# Swapping antibody residues against Fe-S cluster protector protein

The target is Fe-S cluster protector protein, from the Terrabacteria group.

Target sequence: MTIVCSRCGMTKDGLEAAPLPGALGARVSHHVCQECWNEWMQTSIRTINHYGLQPAVKEHREKIFELMTEFLKLPAE

Starting antibody Fv, with each chain numbered sequentially: VH: QITLKESGPTLVKPTQTLTLTCTFSGFKNNPPSQTISWIRQPPGKALEWLALINWLFFNVNNPSLKSRLTVTKDTSKNQVVLTMTNMDPVDTATYYCARANGADTLKYWGQGTLVTVSS VL: DIQMTQSPSSLSTSVGDRVTITCRASQGIDDFLAWYQQKPGKAPKLLIYEARRLLSGVASRFSGSGSGTDFTFTISSLQPEDVATYFCQQHYDFETTFGQGTKLEIK

The two are predicted to dock like this:
Amino acid sequence: MTIVCSRCGMTKDGLEAAPLPGALGARVSHHVCQECWNEWMQTSIRTINHYGLQPAVKEHREKIFELMTEFLKLPAE
Amino acid sequence: QITLKESGPTLVKPTQTLTLTCTFSGFKNNPPSQTISWIRQPPGKALEWLALINWLFFNVNNPSLKSRLTVTKDTSKNQVVLTMTNMDPVDTATYYCARANGADTLKYWGQGTLVTVSS
Amino acid sequence: DIQMTQSPSSLSTSVGDRVTITCRASQGIDDFLAWYQQKPGKAPKLLIYEARRLLSGVASRFSGSGSGTDFTFTISSLQPEDVATYFCQQHYDFETTFGQGTKLEIK
């Protein structure tokens, strides 16, 4: 429940539910607070729209998740 | 209380386009974790995932059906719309919308609507 | 895509019996597997996620195990209300897939 957020460094609750499938979603929910997740969601919407990324295209999803990992400062697995 | 309800025609003819609407309520204003999925089930057969849409990634469609599927959303009406083109008798199924509890685990389901495709 | 194969397709047992249903993935999915119960005329009900995590409010006679490609769903002592079809689902990818289902009946 309580974590040290990987992005902001504050001690807060992690996410209640994984926002993505698989191991990546689990990593996010265990390492990131809700506030920093909200910041990613706002940033990702702009990034997706600006660069014309399409989540239905696997290469685009992989790029989005790469950017997400950098933005959230997720620990390596 | 979280609810989902499918609405649309229950009978379509082969080659017609099916349009189904999922109306949902009871969700707190935390939309980025809200994923709505469409699933179908032919009578007596397995569940087949059709598509999902969330506020972050818009939509992802089942690759085996992708050219036939369009999913759109209207957040002001709490609605997600599925359009499926060129219906065939093999597409006869109960169509469900569902909300993920986390990452594609589907905790909240509508009651489903049976769509029959026949002449 | 990731194919999920369930066994058996149907099963008929007695109240109080131990029930075991298996699910095999065509590739490794770690522990990202869910189990659903579906009663006739109803939508599926999520019971288990991440192979073994029981959803709140689900009876303790239900359990799951496994990882990688081979998974098992168990009812420790079958009750009359457990008559249903059971499905596995991989939640490893966005392109989620379901097993074909196992119809459970009482003799």

Every structure and outcome here comes from computed predictions rather than laboratory measurements.

## Heavy N59Y/N101I and light H91N/E95D

Q: What happens when heavy CDR-H2 and CDR-H3 change along with light CDR-L3?

A: The mutant ranks about the same, so the starting design stays. Light Asn91 keeps histidine's hydrogen bond to target Gly22, which uses only backbone atoms. The shorter light Asp95 loses the salt bridge to target Arg61. As the pose shifts, heavy Leu56 and Phe57 meet target Pro55 and Arg61, perhaps compensating.

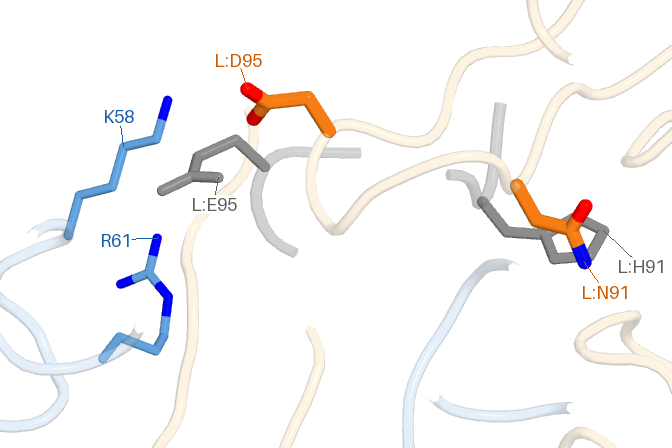
Light H91N/E95D near target Lys58 and Arg61, with old side chains gray, new ones orange and target residues blue. Each close-up shows one of several predicted models, with close polar atoms joined by dashes; the text counts only contacts that most of the models share.

## Heavy P32I

Q: Does isoleucine in place of this CDR-H1 proline matter?

A: The ranking hardly moves, and the swap is dropped. Heavy Ile32 rests against target Met41, where proline had no stable contact, but an added hydrophobic contact need not improve a design.

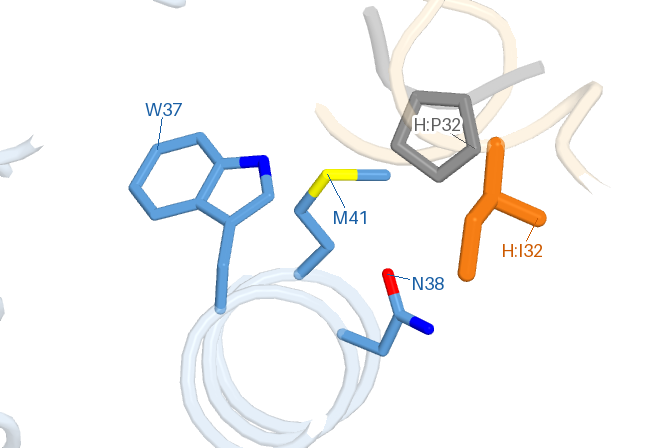
Heavy P32I with target Trp37, Asn38 and Met41.

## Heavy S33G/F57W/F58L/N101Y

Q: How do swaps across all three heavy loops fare?

A: This is a better predicted binder and becomes the best design so far. Neither CDR-H2 phenylalanine held a steady contact. Now heavy Trp57 lies against target Ser44, Ile48, Pro55, Ile64 and Phe65 and hydrogen-bonds to that serine, while heavy Leu58 meets target Pro21. Tryptophan plausibly suits this mostly hydrophobic patch because it offers a broad ring and an NH donor that phenylalanine lacks.

Heavy Gly33 and Tyr101 touch little or nothing. The pose shifts, giving light Tyr92 a backbone bond to target Ala23 but costing those to target Ala18 and Gly22, along with light Glu95's salt bridge. No single swap can take the credit.

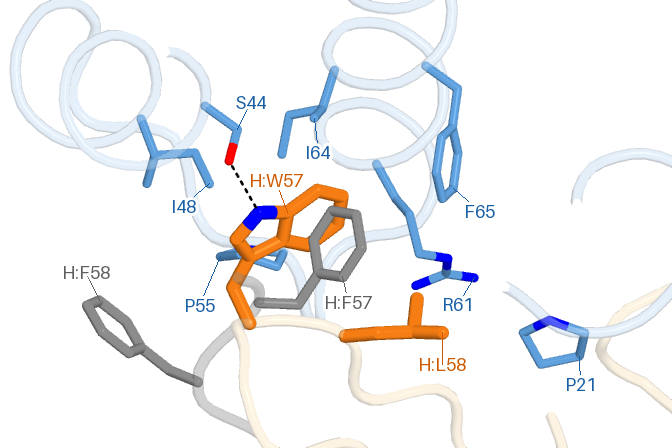
Heavy F57W/F58L with target Pro21, Ser44, Ile48, Pro55, Arg61, Ile64 and Phe65.

## Heavy P32I/W57L/N59L and light F94I

Q: What do branched aliphatic side chains do in CDR-H1, CDR-H2 and CDR-L3?

A: They rank far worse than the best design so far. Heavy Leu57 keeps none of tryptophan's contacts, and light Ile94 retains target Pro21 but loses target Phe65. In the shifted pose, heavy Leu56 and Leu58 also lose packing. The smaller side chains may not span the surfaces the rings covered.

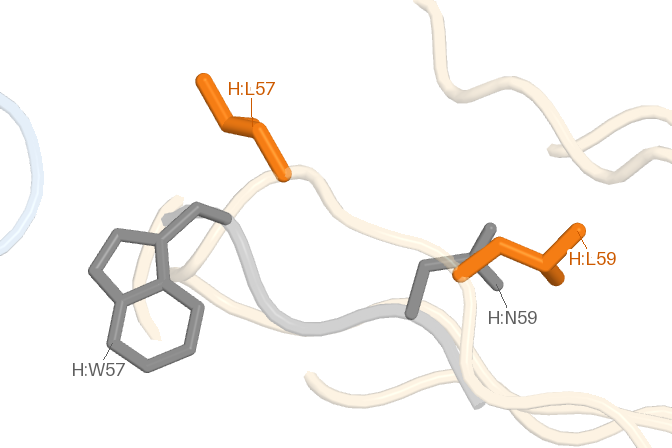
Heavy W57L/N59L, with the old binder laid onto the new pose and no target residue near enough to draw.

## Heavy W57M/L58W/N59Y and light F32Q

Q: What if tryptophan moves one place along CDR-H2, flanked by methionine and tyrosine, while CDR-L1 takes a glutamine?

A: The calculation strongly disfavors it. Heavy Met57 has no stable contact, and heavy Trp58 reaches only target Pro55, so the ring's position seems to matter. Light Gln32 hydrogen-bonds to the backbone of target Gly22 but gives up target Ala23 and Ala26.

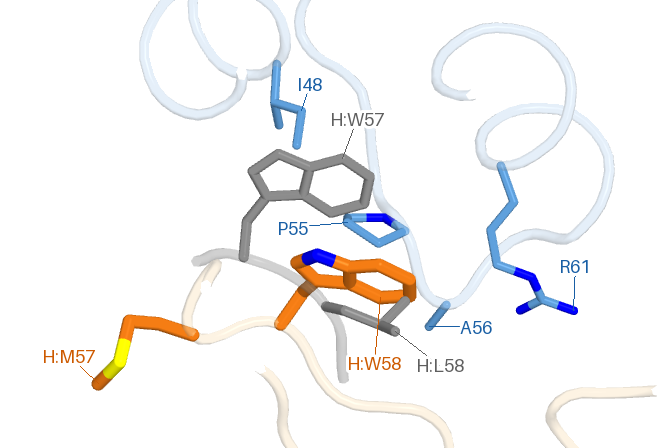
Heavy W57M/L58W with target Ile48, Pro55, Ala56 and Arg61.

## Heavy P32V/L52F/L58D and light F32Y

Q: How do a new ring and an acid in CDR-H2 combine with CDR-H1 and CDR-L1 swaps?

A: The mutant is predicted to bind much more weakly. Heavy Phe52 gains packing against target Pro21, but heavy Asp58 loses it, and a charge probably suits that nonpolar ring poorly. Light Tyr32 keeps only target Ala23. The pose moves, and heavy Trp57 loses its hydrogen bond to target Ser44.

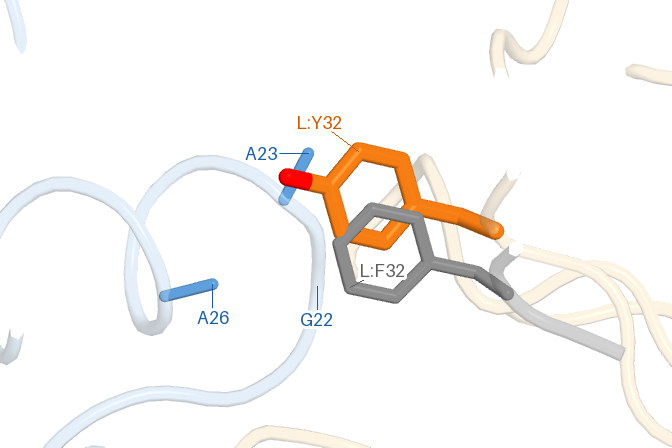
Light F32Y with target Gly22, Ala23 and Ala26.

## Heavy N59D

Q: What does turning this CDR-H2 amide into an acid do?

A: It ranks worse, so asparagine stays. Heavy Asn59 only grazed the target, whereas Asp59 sits against target Ala56 and makes a backbone hydrogen bond with target Arg61. These contacts do not explain the decline.

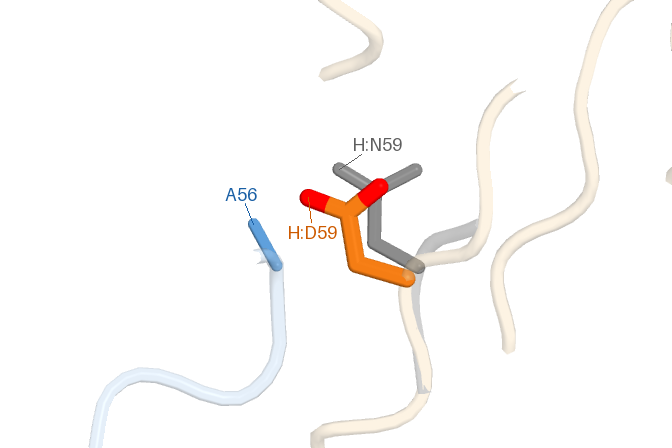
Heavy N59D with target Ala56.

## Heavy G33V and light F32W/Y92V/E95L

Q: What about a larger CDR-L1 ring, with aliphatic residues in CDR-H1 and CDR-L3?

A: The result is a far poorer predicted binder. Light Trp32 covers the same residues as phenylalanine, but light Val92 loses tyrosine's packing and backbone bond with target Ala23. Heavy Leu58 also leaves target Pro21 as the pose shifts. Those losses may outweigh new contacts from heavy Ala103 and Asp104.

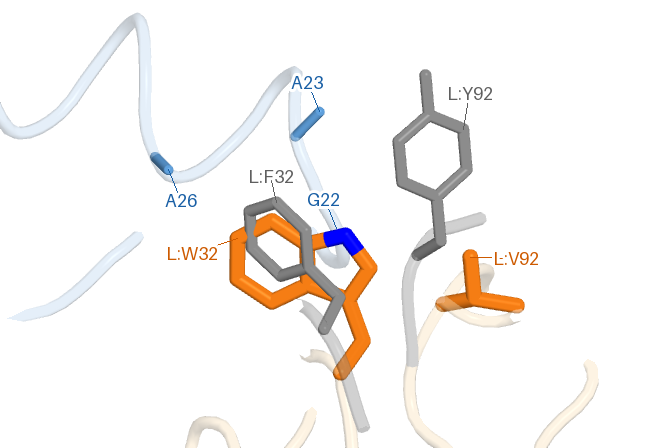
Light F32W/Y92V with target Gly22, Ala23 and Ala26.

## Heavy P32W/G33S/W57M and light H91L

Q: Suppose CDR-H1 gains tryptophan and serine, CDR-H2 methionine and CDR-L3 leucine?

A: The calculation disfavors this set. Heavy Ser33 takes over target Met41 from heavy position 32, and light Leu91 makes a backbone bond to target Gly22. However, heavy Met57 leaves the patch around target Ile48, and neighboring heavy Leu56 and Leu58 lose packing, a likely cost.

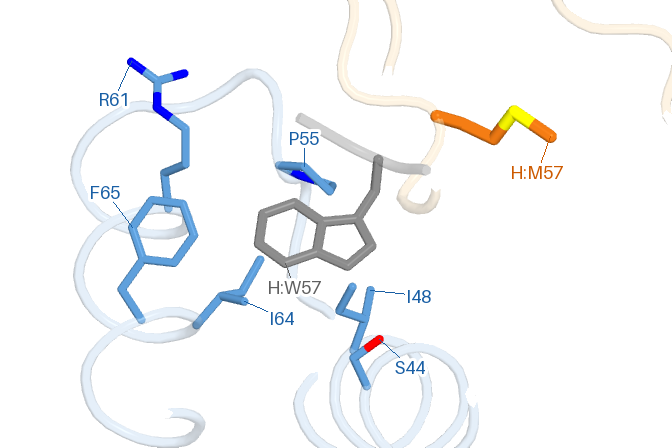
Heavy W57M with target Ser44, Ile48, Pro55, Arg61, Ile64 and Phe65.

## Light F32L

Q: How does leucine compare with phenylalanine in CDR-L1?

A: It is predicted to bind more weakly. Light Phe32 lies across target Gly22, Ala23 and Ala26, while leucine reaches only Ala23. Such small residues offer a shallow surface, which a flat ring probably covers better than a branched chain.

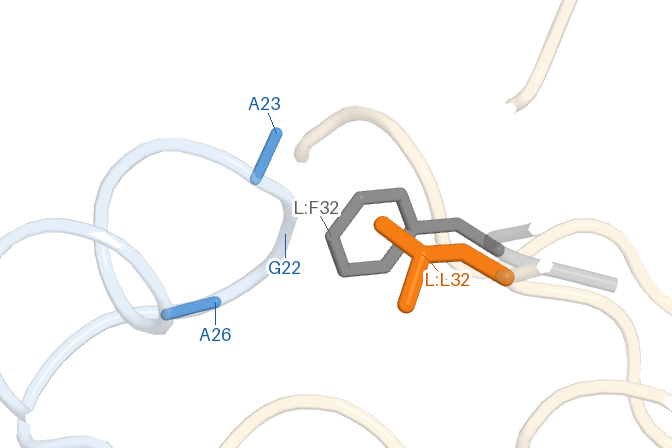
Light F32L with target Gly22, Ala23 and Ala26.

## Heavy A103N

Q: What comes of replacing a CDR-H3 alanine with polar asparagine?

A: The mutant ranks better and is carried forward as the best design so far. Heavy Ala103 brushed target Ala18 and Ala26, and asparagine has no steady contact at all. Elsewhere, heavy Asn59 settles against target Ala56 and heavy Tyr101 against target Ala17. The benefit may therefore be indirect, perhaps through loop shape.

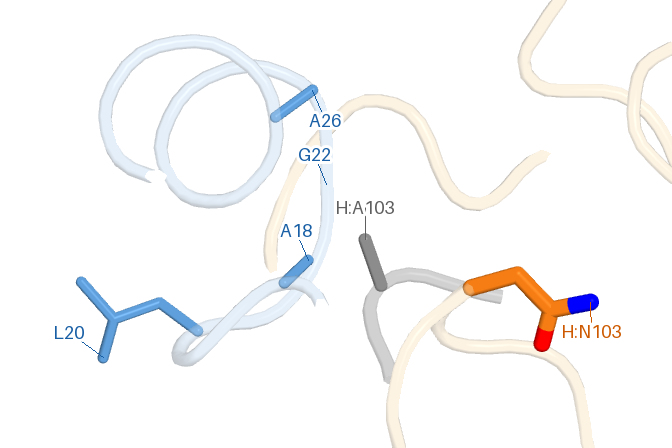
Heavy A103N with target Ala18, Leu20, Gly22 and Ala26.

## Heavy P32V/W57D/D104N and light F32Y

Q: What if CDR-H2 gains an acid and CDR-H3 loses one, alongside CDR-H1 and CDR-L1 swaps?

A: Predicted binding is much weaker. Heavy Asp57, small and charged, makes none of tryptophan's contacts. Heavy Asn104 loses aspartate's hydrogen bond to the target Gly22 backbone, and heavy Val32 leaves target Met41. With the pose shifting too, the blame cannot be assigned to one swap.

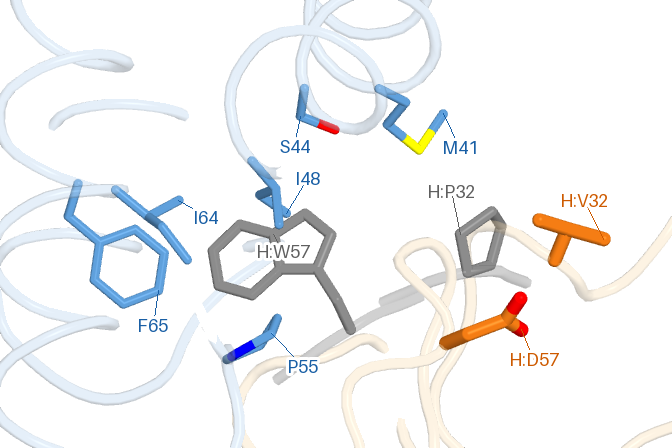
Heavy P32V/W57D with target Met41, Ser44, Ile48, Pro55, Ile64 and Phe65.

## Light T96W

Q: Does a bulky ring at this CDR-L3 position make a difference?

A: The mutant ranks roughly level, and threonine stays. Light Trp96 reaches target Pro21, which threonine did not, and light Glu95 forms salt bridges with target Lys58 and Arg61. Heavy Leu58 loses target Phe65, possibly offsetting these gains; exposed salt bridges also often contribute little.

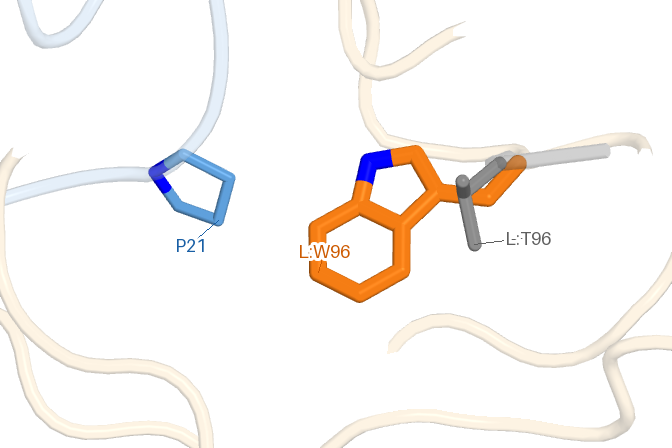
Light T96W with target Pro21.

## Heavy L52I/Y101L and light H91T/F94Y

Q: How do these uncharged replacements in CDR-H2, CDR-H3 and CDR-L3 fare?

A: They rank far worse. Beforehand, heavy Tyr101 touched target Ala17, and light Phe94 lay against target Pro21 and Phe65. The mutant cannot be placed reliably on the target, so there are no new contacts to explain the result.

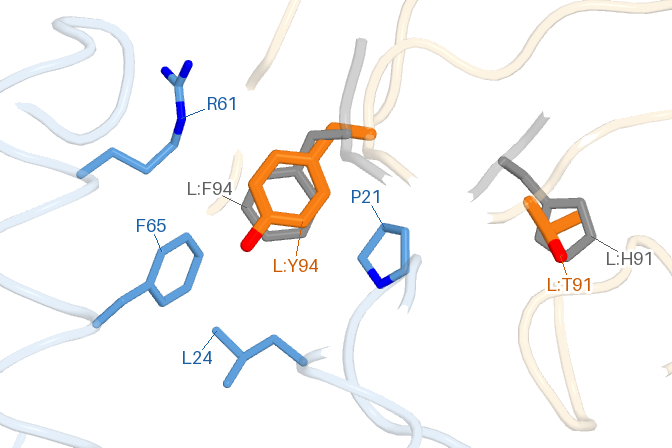
Light H91T/F94Y with target Pro21, Leu24, Arg61 and Phe65.

## Heavy V60A

Q: What follows from trimming this CDR-H2 valine?

A: Alanine gives a poorer predicted binder. Heavy Val60 leans on target Arg61, which alanine scarcely reaches. Arginine has a nonpolar stem, so valine's extra methyl groups may supply useful packing. Heavy Leu58 and Tyr101 also lose contacts, although the light chain gains some.

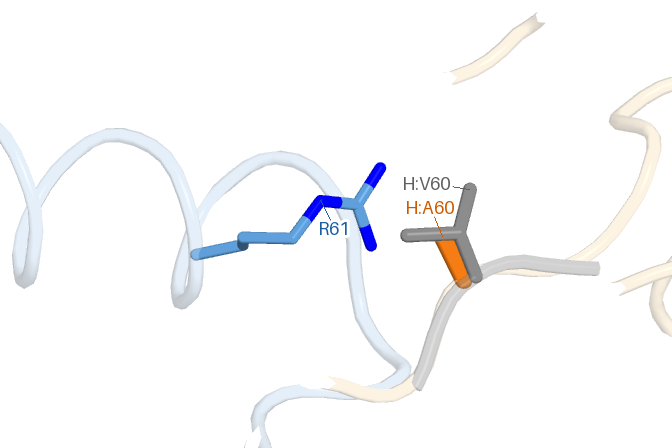
Heavy V60A with target Arg61.

## Heavy P32V/T35M/W57R/G102I

Q: What does arginine in CDR-H2 do alongside hydrophobic swaps in CDR-H1 and CDR-H3?

A: This mutant is strongly disfavored by the calculation, and no dependable pose emerges. The swaps replace residues that met target Met41, Pro21 and the patch around Ile48. A charge facing that patch is a plausible problem, but it is not tested alone.

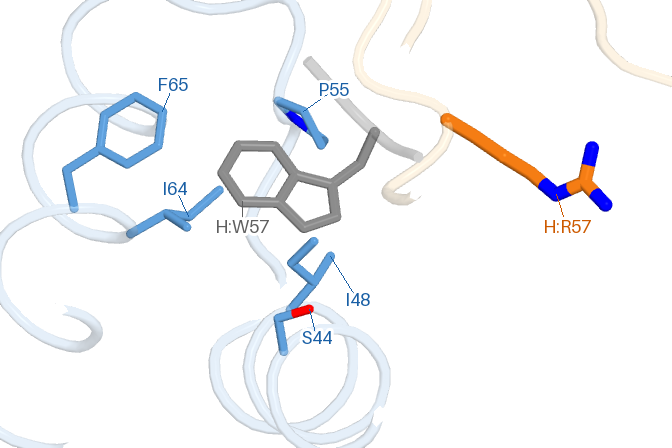
Heavy W57R with target Ser44, Ile48, Pro55, Ile64 and Phe65.

## Heavy S33G/F57W/F58L/N101Y/A103N together

The best design overall carries these five heavy swaps and an unchanged light chain. It ranks far better than the start, and its interface is predicted with confidence.

Final sequence: VH: QITLKESGPTLVKPTQTLTLTCTFSGFKNNPPGQTISWIRQPPGKALEWLALINWLWLNVNNPSLKSRLTVTKDTSKNQVVLTMTNMDPVDTATYYCARAYGNDTLKYWGQGTLVTVSS VL: DIQMTQSPSSLSTSVGDRVTITCRASQGIDDFLAWYQQKPGKAPKLLIYEARRLLSGVASRFSGSGSGTDFTFTISSLQPEDVATYFCQQHYDFETTFGQGTKLEIK

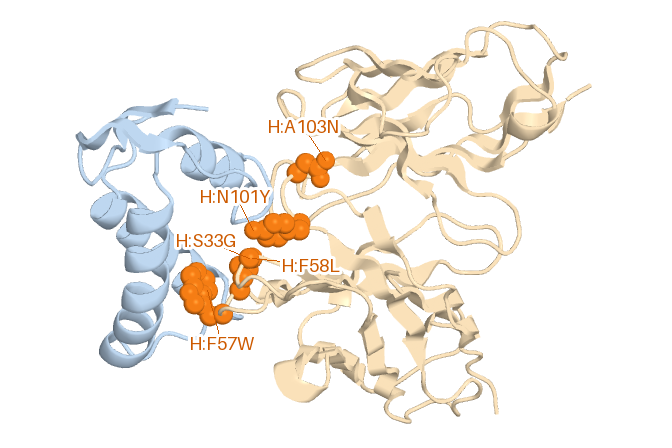
The final complex, with the target pale blue, the binder pale orange and side chains that differ from the start as orange spheres.

## What this target wants

The predictions favor a largely hydrophobic CDR-H2 centered on heavy Trp57, which covers target Ile48, Pro55, Ile64 and Phe65 and hydrogen-bonds to target Ser44. Every mutant replacing it ranks worse, though each carries other swaps. Aliphatic neighbors extend the interface: heavy Leu56 meets target Met41 and Ile45, heavy Leu58 meets target Pro21 and Phe65, and heavy Val60 meets target Arg61.

Along target Pro21 to Ala26, the favored design uses flat rings at light Phe32, Tyr92 and Phe94, plus hydrogen bonds to the target backbone from light Tyr92 and heavy Asp104. Asparagine is preferred over alanine at heavy 103 despite having no steady contact.

Single swaps argue against leucine at light 32, alanine at heavy 60 and aspartate at heavy 59. Extra packing from heavy Ile32 or light Trp96 brings no clear gain, so the predictions favor preserving the aromatic contacts over simply adding new ones.